The starting design is a 78-residue helical minibinder against a DNA polymerase III delta N-terminal domain-containing protein from the Parcubacteria group.

Starting binder: GDLDEIDEELQEALEKFEKTGDEEAAKEKLKELAKDNAEEVLEILEMMREMAEDLGMNSLLSSASIMIEIVKEIMKNR

Target: MYVVFYGSDRGGVRDAATKYIDKNLPKDATLTTIEAGDYVAGRVSDTLGATSLFGGSEWFVFDGPSENKDFSEEVKESLKEMGESTNIFVILENSLLAEPKKKFTKYAKVITEFSADKSELFNPFALAEALAEKDKRKLWLVLQEARLSGLRDEKIIGMLWWQLKALRLASRTNSAVEAGMKDFPYNKAKRALNKFSQEEPEQLSQSLLQLYHDGHAGKRDLDLALEEWALTL

A model of the two together, with the target as the first chain:
Amino acid sequence: MYVVFYGSDRGGVRDAATKYIDKNLPKDATLTTIEAGDYVAGRVSDTLGATSLFGGSEWFVFDGPSENKDFSEEVKESLKEMGESTNIFVILENSLLAEPKKKFTKYAKVITEFSADKSELFNPFALAEALAEKDKRKLWLVLQEARLSGLRDEKIIGMLWWQLKALRLASRTNSAVEAGMKDFPYNKAKRALNKFSQEEPEQLSQSLLQLYHDGHAGKRDLDLALEEWALTL
Amino acid sequence: GDLDEIDEELQEALEKFEKTGDEEAAKEKLKELAKDNAEEVLEILEMMREMAEDLGMNSLLSSASIMIEIVKEIMKNR
């Protein structure tokens, strides 16, 4: 028989698998974990044929088969046999699309999804958009939201740098192809340039890089420097 | 533009999918947005995936990649 715990909440998936094993694993059972990095051809078939030397049940954990193409294929080909087996298979997966989910569900004793439960999901584009709009109040608010979501200042600076790079490339070029950009992000950056003077994308890039270096050298409090930078937009 | 509204709705859909992992809700939203703009939806999602990759945001990268595969499946079934 097999059970499946899957989804984007990787902590929830692992906790569910641990709780299931702790509740249901017999004292005389053996438990073997097979990770994607430990997979060799035929390993799933070997687990189907495994028998305890002491008459206890054989339990297997398949940890993230989708991370290894050959492991994933052998698991999918073996779902019927695992469902019919006297051995116990606990499968941990990432998110499943509809077709793989249907295949896993067909013979599963239990199949449960664990979604990432972030009470406040930070929108990574919100910083870039506030900067592109040249809206310092919005940029300040979004900066606070990013920090409350647990983003470090280095990630925040990276998002701002990503937007400033797009603005600089758009300012130096006349087409998306010339900039090495796809059409949508190029056209968006080109429209945003209407809010900036010709030199501002470069000046903002230089000041952001300077505060990053000064913060890491201990010359400035990076938190306060970044807030000041946002407010002087 | 209409593409700016789609971009905003895709950002909201990605954020919601990242938070909930609700694949069926994401599919319904993507079917709506991709009805007349499937190629544009895919381009915007690819931009989001590229940003997540460049910034090392692995959870966001995974979510954007899943949503891209959903849109590709929708396009195959038109």

Binder helices 1 and 3 form most of the interface. L3, I44 and M47 gather around target F184, while M48, M51 and L55 cover a hydrophobic patch that includes target F125, M159 and W162. Binder Q11 hydrogen-bonds to target N123 and E129, and binder D4 and D7 form salt bridges with target R191 and K188, respectively. Every structure and every judgment of binding here is computed, not measured.

The first mutant combines D7M and M51L. Besides its salt bridge, D7 touches target F184 and lies near the like-charged E129, while binder M51 meets target F125, M159 and W162. The pair ranks worse and cannot be placed reliably on the target. Losing the salt bridge or methionine's reach could be responsible.

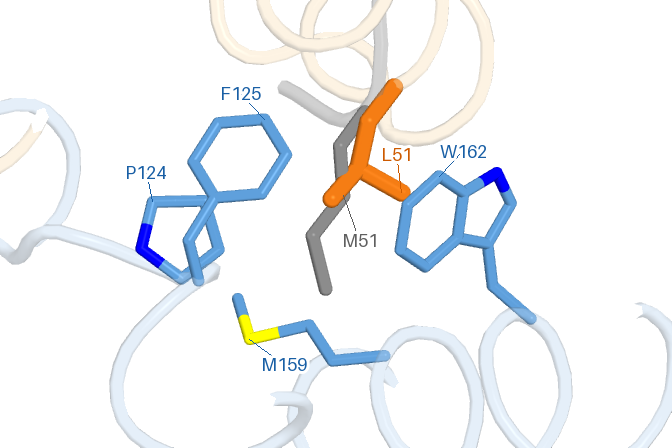
M51L is shown near target P124, F125, M159 and W162, with the old side chain gray, the new one orange and target residues blue. The close-ups each come from a single predicted structure, whose polar contacts are dashed; the discussion ignores those that don't recur across predictions.

Next come E15M, in helix 1 against target N123, and G21N, at a loop position with no steady contact. This mutant ranks better, and both swaps are kept. The binder shifts, with M15 reaching target N123 and P124 and binder N21 grazing target K101. A nonpolar chain plausibly suits the proline ring, although either swap could supply the gain.

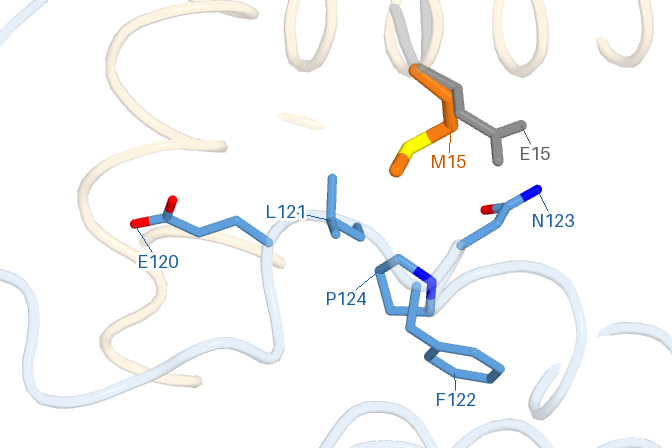
E15M appears beside target residues E120 to P124, with the old binder laid onto the new pose.

L3Y changes a leucine resting on target F184, and its companion Q11L replaces the glutamine that lies on target F125 and bonds to N123 and E129. The result ranks far worse, and its placement is uncertain. Leucine cannot make glutamine's side-chain hydrogen bonds, a likely cost, though the larger tyrosine may also interfere.

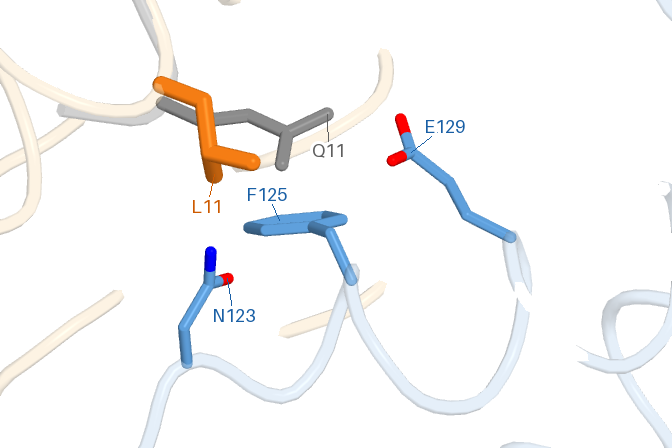
Q11L is drawn with target N123, F125 and E129, the mutant laid onto the earlier design's pose.

E23L alters a helix 2 glutamate that has no lasting contact with the target. The ranking hardly moves, and the swap is left behind. Leucine finds no partner either, which probably explains the indifference.

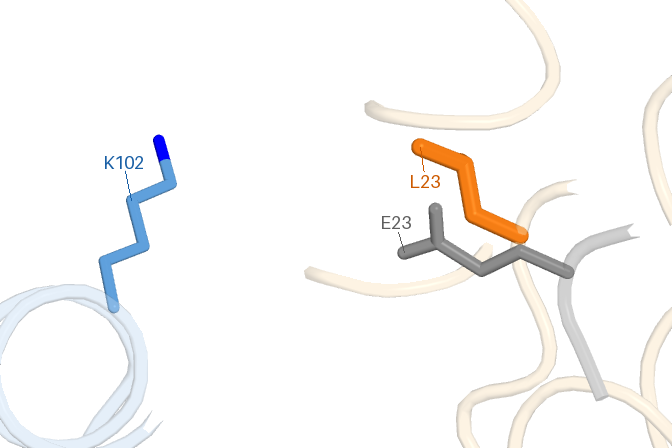
E23L is shown with target K102.

M51W enlarges the methionine lying against target F125, M159 and W162, while L61F changes a helix 4 leucine that brushes target L97. Together they rank worse. W51 keeps those neighbors and adds target P124, but binder M47 loses target W162, and binder F61 makes no steady contact. The rigid indole may disturb nearby packing, though its effect is not isolated.

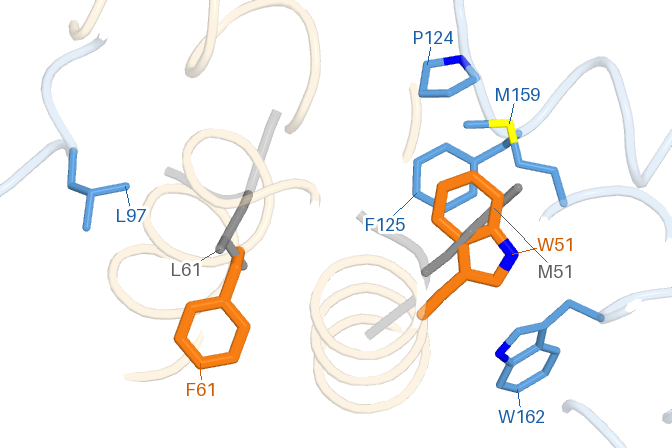
M51W and L61F appear with target L97, P124, F125, M159 and W162.

Binder E43 leans on target K182 and hydrogen-bonds to the backbone of target D183 and F184, whereas binder G56 just reaches target K155. Swapping both, as E43S and G56W, gives a mutant that ranks worse. In the shifted pose, S43 only skims target K182 and P185, and the tryptophan gains nothing. Serine is probably too short for the backbone bonds, and the loop may also miss glycine's flexibility.

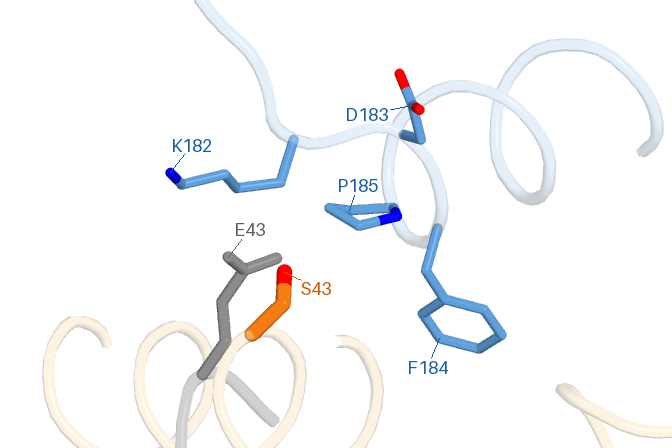
E43S is drawn beside target K182, D183, F184 and P185.

M15L shortens the side chain touching target N123 and P124, and S59H replaces an unengaged serine in helix 4. This mutant ranks about level with the best design so far and is not kept. The pose shifts, L15 retains only target N123, and the histidine finds no partner. Contact between position 15 and the proline therefore seems dispensable.

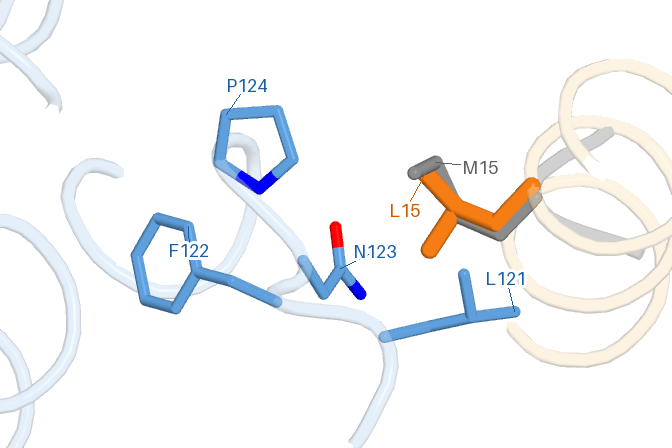
M15L is shown with target L121, F122, N123 and P124, the old binder laid onto the new pose.

Q11N trims one carbon from the glutamine bonded to target N123 and E129, alongside S63A at a helix 4 position without steady contact. The design ranks far worse. The binder shifts, and N11 still touches target F125 but makes neither hydrogen bond, while binder A63 grazes target L97. Both mutants lacking Q11 fall sharply, suggesting that its length and amide matter together, although each carries a second swap.

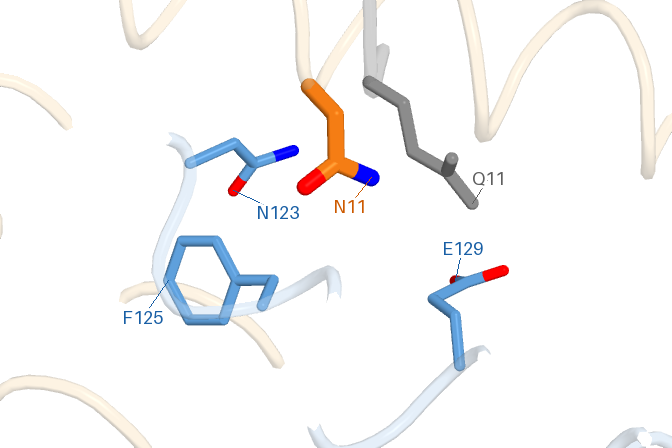
Q11N appears with target N123, F125 and E129.

E18A in helix 1 and S59K in helix 4 change two residues with no stable partner in the best design so far. This pair ranks far better and is carried forward. In a shifted pose, K59 hydrogen-bonds to the backbone of target E113, lies against target E120 and bonds to it through its own backbone. Binder A18 only brushes target L121, and binder Q11 gives up its bond to target N123. Lysine's long reach into an acidic region is the likelier explanation, but removing the glutamate may help too.

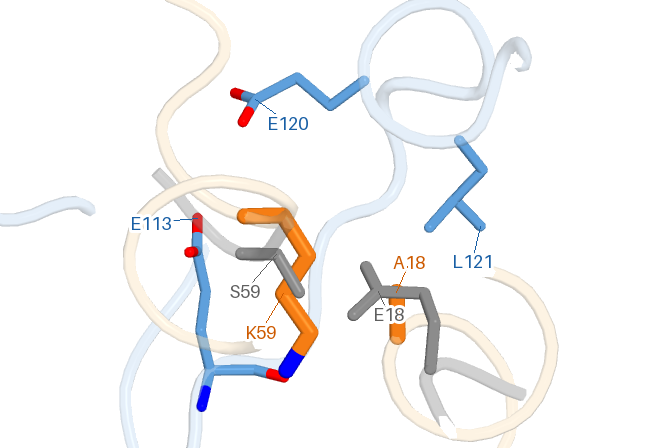
S59K and E18A are drawn with target E113, E120 and L121.

M48I puts a branched residue where a helix 3 methionine rests on target F125. It ranks worse. Isoleucine touches the same ring, so the contacts do not explain the drop. Branching close to the backbone may fit this helical site less well.

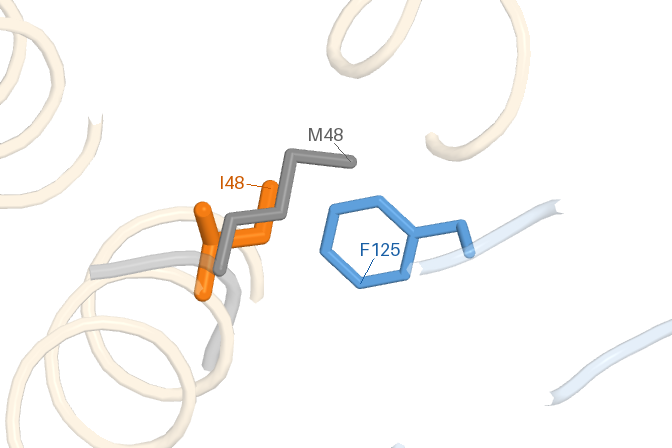
M48I is shown against target F125.

M48R replaces the same methionine on target F125 with a charged residue. The rank is essentially unchanged, so methionine stays. Arginine keeps the ring contact and adds a salt bridge to target E129, while binder E43 loses its bond to target D183, among other adjustments. Position 48 seems to prefer a long, flexible chain, and an added salt bridge need not bring a net gain.

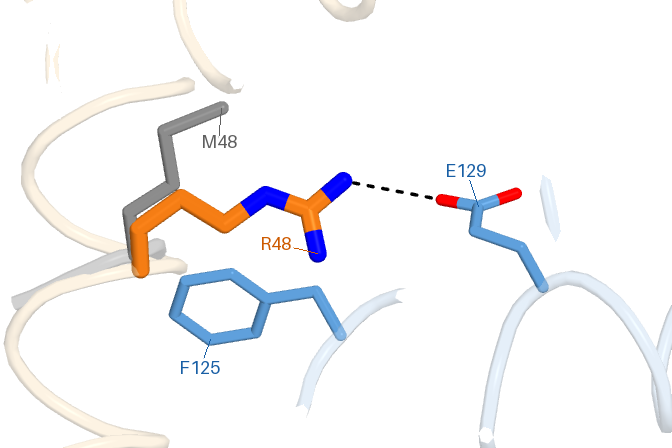
M48R appears with target F125 and E129.

Binder M57 sits in a loop against target E120, P124 and M159. With M57L the design ranks about the same, and the swap is dropped. Leucine retains target P124 and M159, suggesting that these nonpolar contacts are the useful ones.

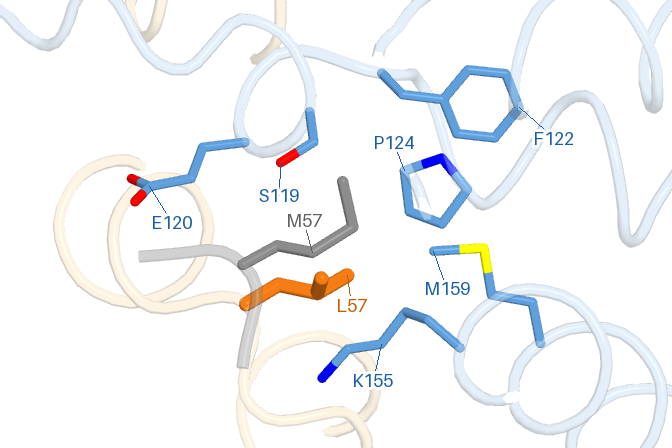
M57L is drawn among target S119, E120, F122, P124, K155 and M159.

N21Y changes the loop asparagine now touching target T112, and N58K changes a helix 4 residue whose backbone bonds to target E120. No clear change in rank follows, and neither is kept. Y21 meets target R10 and G11, and binder K59 gains a salt bridge to target D9, without evident benefit. Binder K58 preserves the backbone bond, which needs no particular side chain.

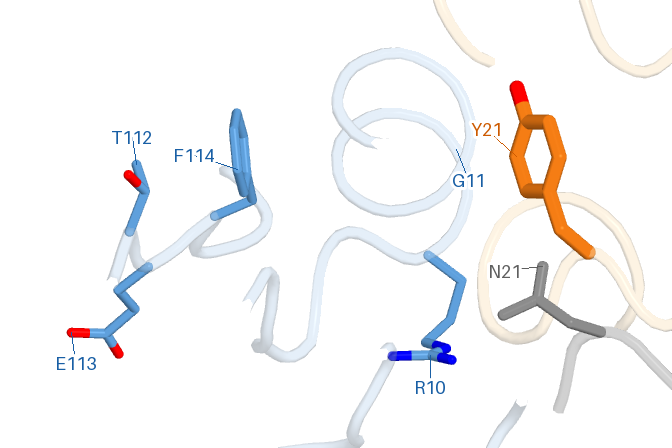
N21Y is shown with target R10, G11, T112, E113 and F114.

A52V enlarges a helix 3 alanine that makes no steady contact. The mutant ranks better and becomes the best design so far. Valine reaches target F125, probably filling space beside the ring with its extra methyl groups. This single swap earns the credit, even though some contacts elsewhere disappear, including that of binder M47 with target W162.

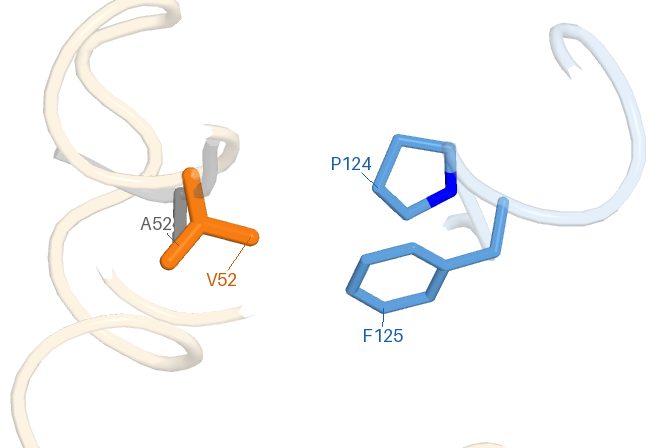
A52V appears beside target P124 and F125.

M47A cuts back that methionine, which still lies on target F184 and P185. It ranks better and is retained. Alanine keeps only target P185, while binder M15 gains target F125. A small, helix-favoring residue may let the surfaces settle together without having to immobilize a long side chain.

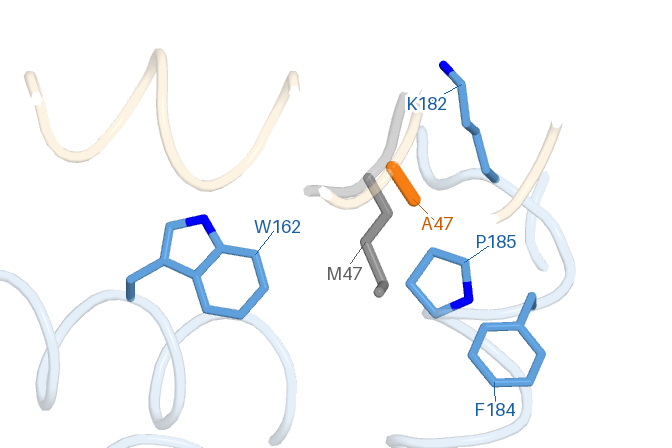
M47A is drawn with target W162, K182, F184 and P185.

I44W places a large aromatic residue where isoleucine meets target F184. The mutant ranks far worse. Tryptophan still touches that ring, but binder E43 loses its bonds to the target backbone and binder V52 parts from target F125. The added bulk probably wedges helix 3 out of position.

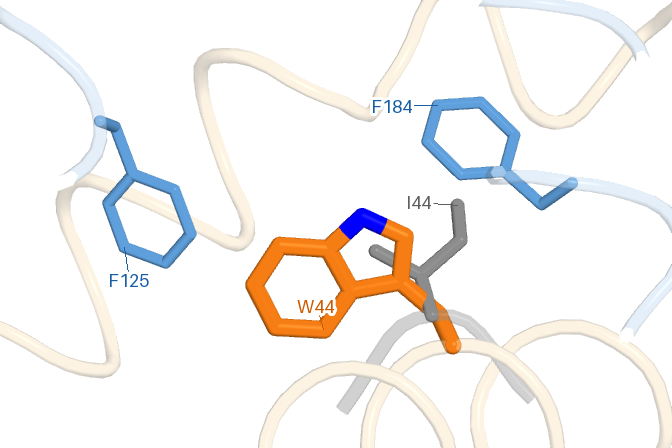
I44W is shown with target F125 and F184.

N21G restores glycine where asparagine now lightly touches target T112 and F114, and it comes with N58K at the backbone bond to target E120. The two leave the rank about where it was and are not adopted. G21 grazes target G11, and the backbone bond survives. Position 21 appears tolerant, hinting that E15M mattered more than G21N in their shared gain.

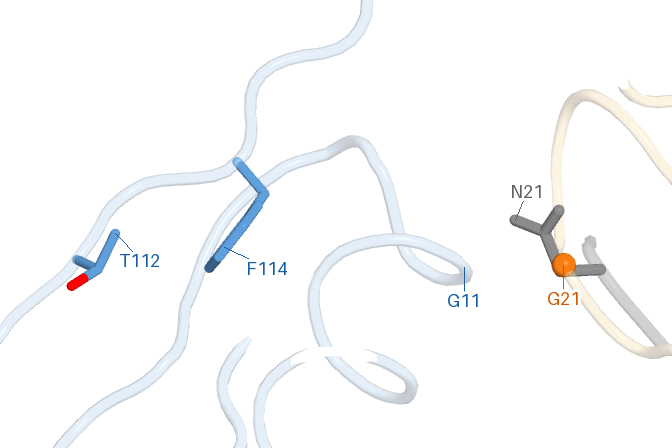
N21G appears with target G11, T112 and F114.

The best design overall carries E15M, E18A, G21N, M47A, A52V and S59K. It ranks far better than the start, and its interface is predicted with confidence.

Final binder: GDLDEIDEELQEALMKFAKTNDEEAAKEKLKELAKDNAEEVLEILEAMREMVEDLGMNKLLSSASIMIEIVKEIMKNR

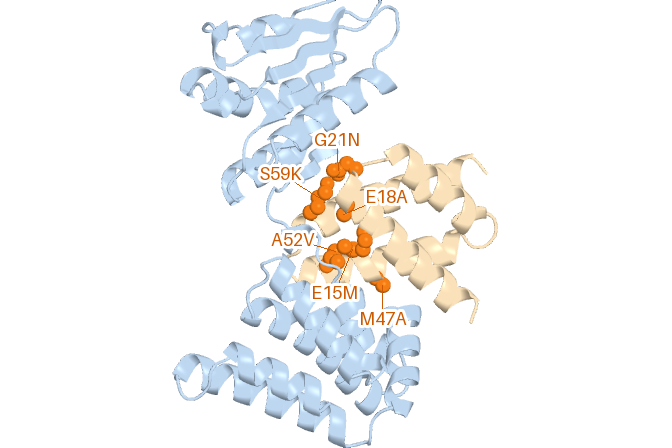
The whole final complex is shown with the target pale blue, the binder pale orange and side chains that differ from the start as orange spheres.

The predictions favor a binder that fits closely around target F125 and F184. Around F125, that means flexible methionines at binder positions 48 and 51, valine at 52 and probably a nonpolar residue at 15. Near target F184 and P185, it means moderate bulk at binder position 44 and a small residue at 47. Methionine or leucine at 57 covers target P124 and M159.

The favored polar residues have reach: binder Q11 to target E129, binder E43 to the backbone of target D183 and F184, and binder K59 to target E113 and E120, although the evidence for each comes from paired swaps. Binder D4 and D7 keep their salt bridges to target R191 and K188. The predictions argue against shortening these polar side chains, placing isoleucine at 48, or crowding position 44, and possibly 51, with tryptophan.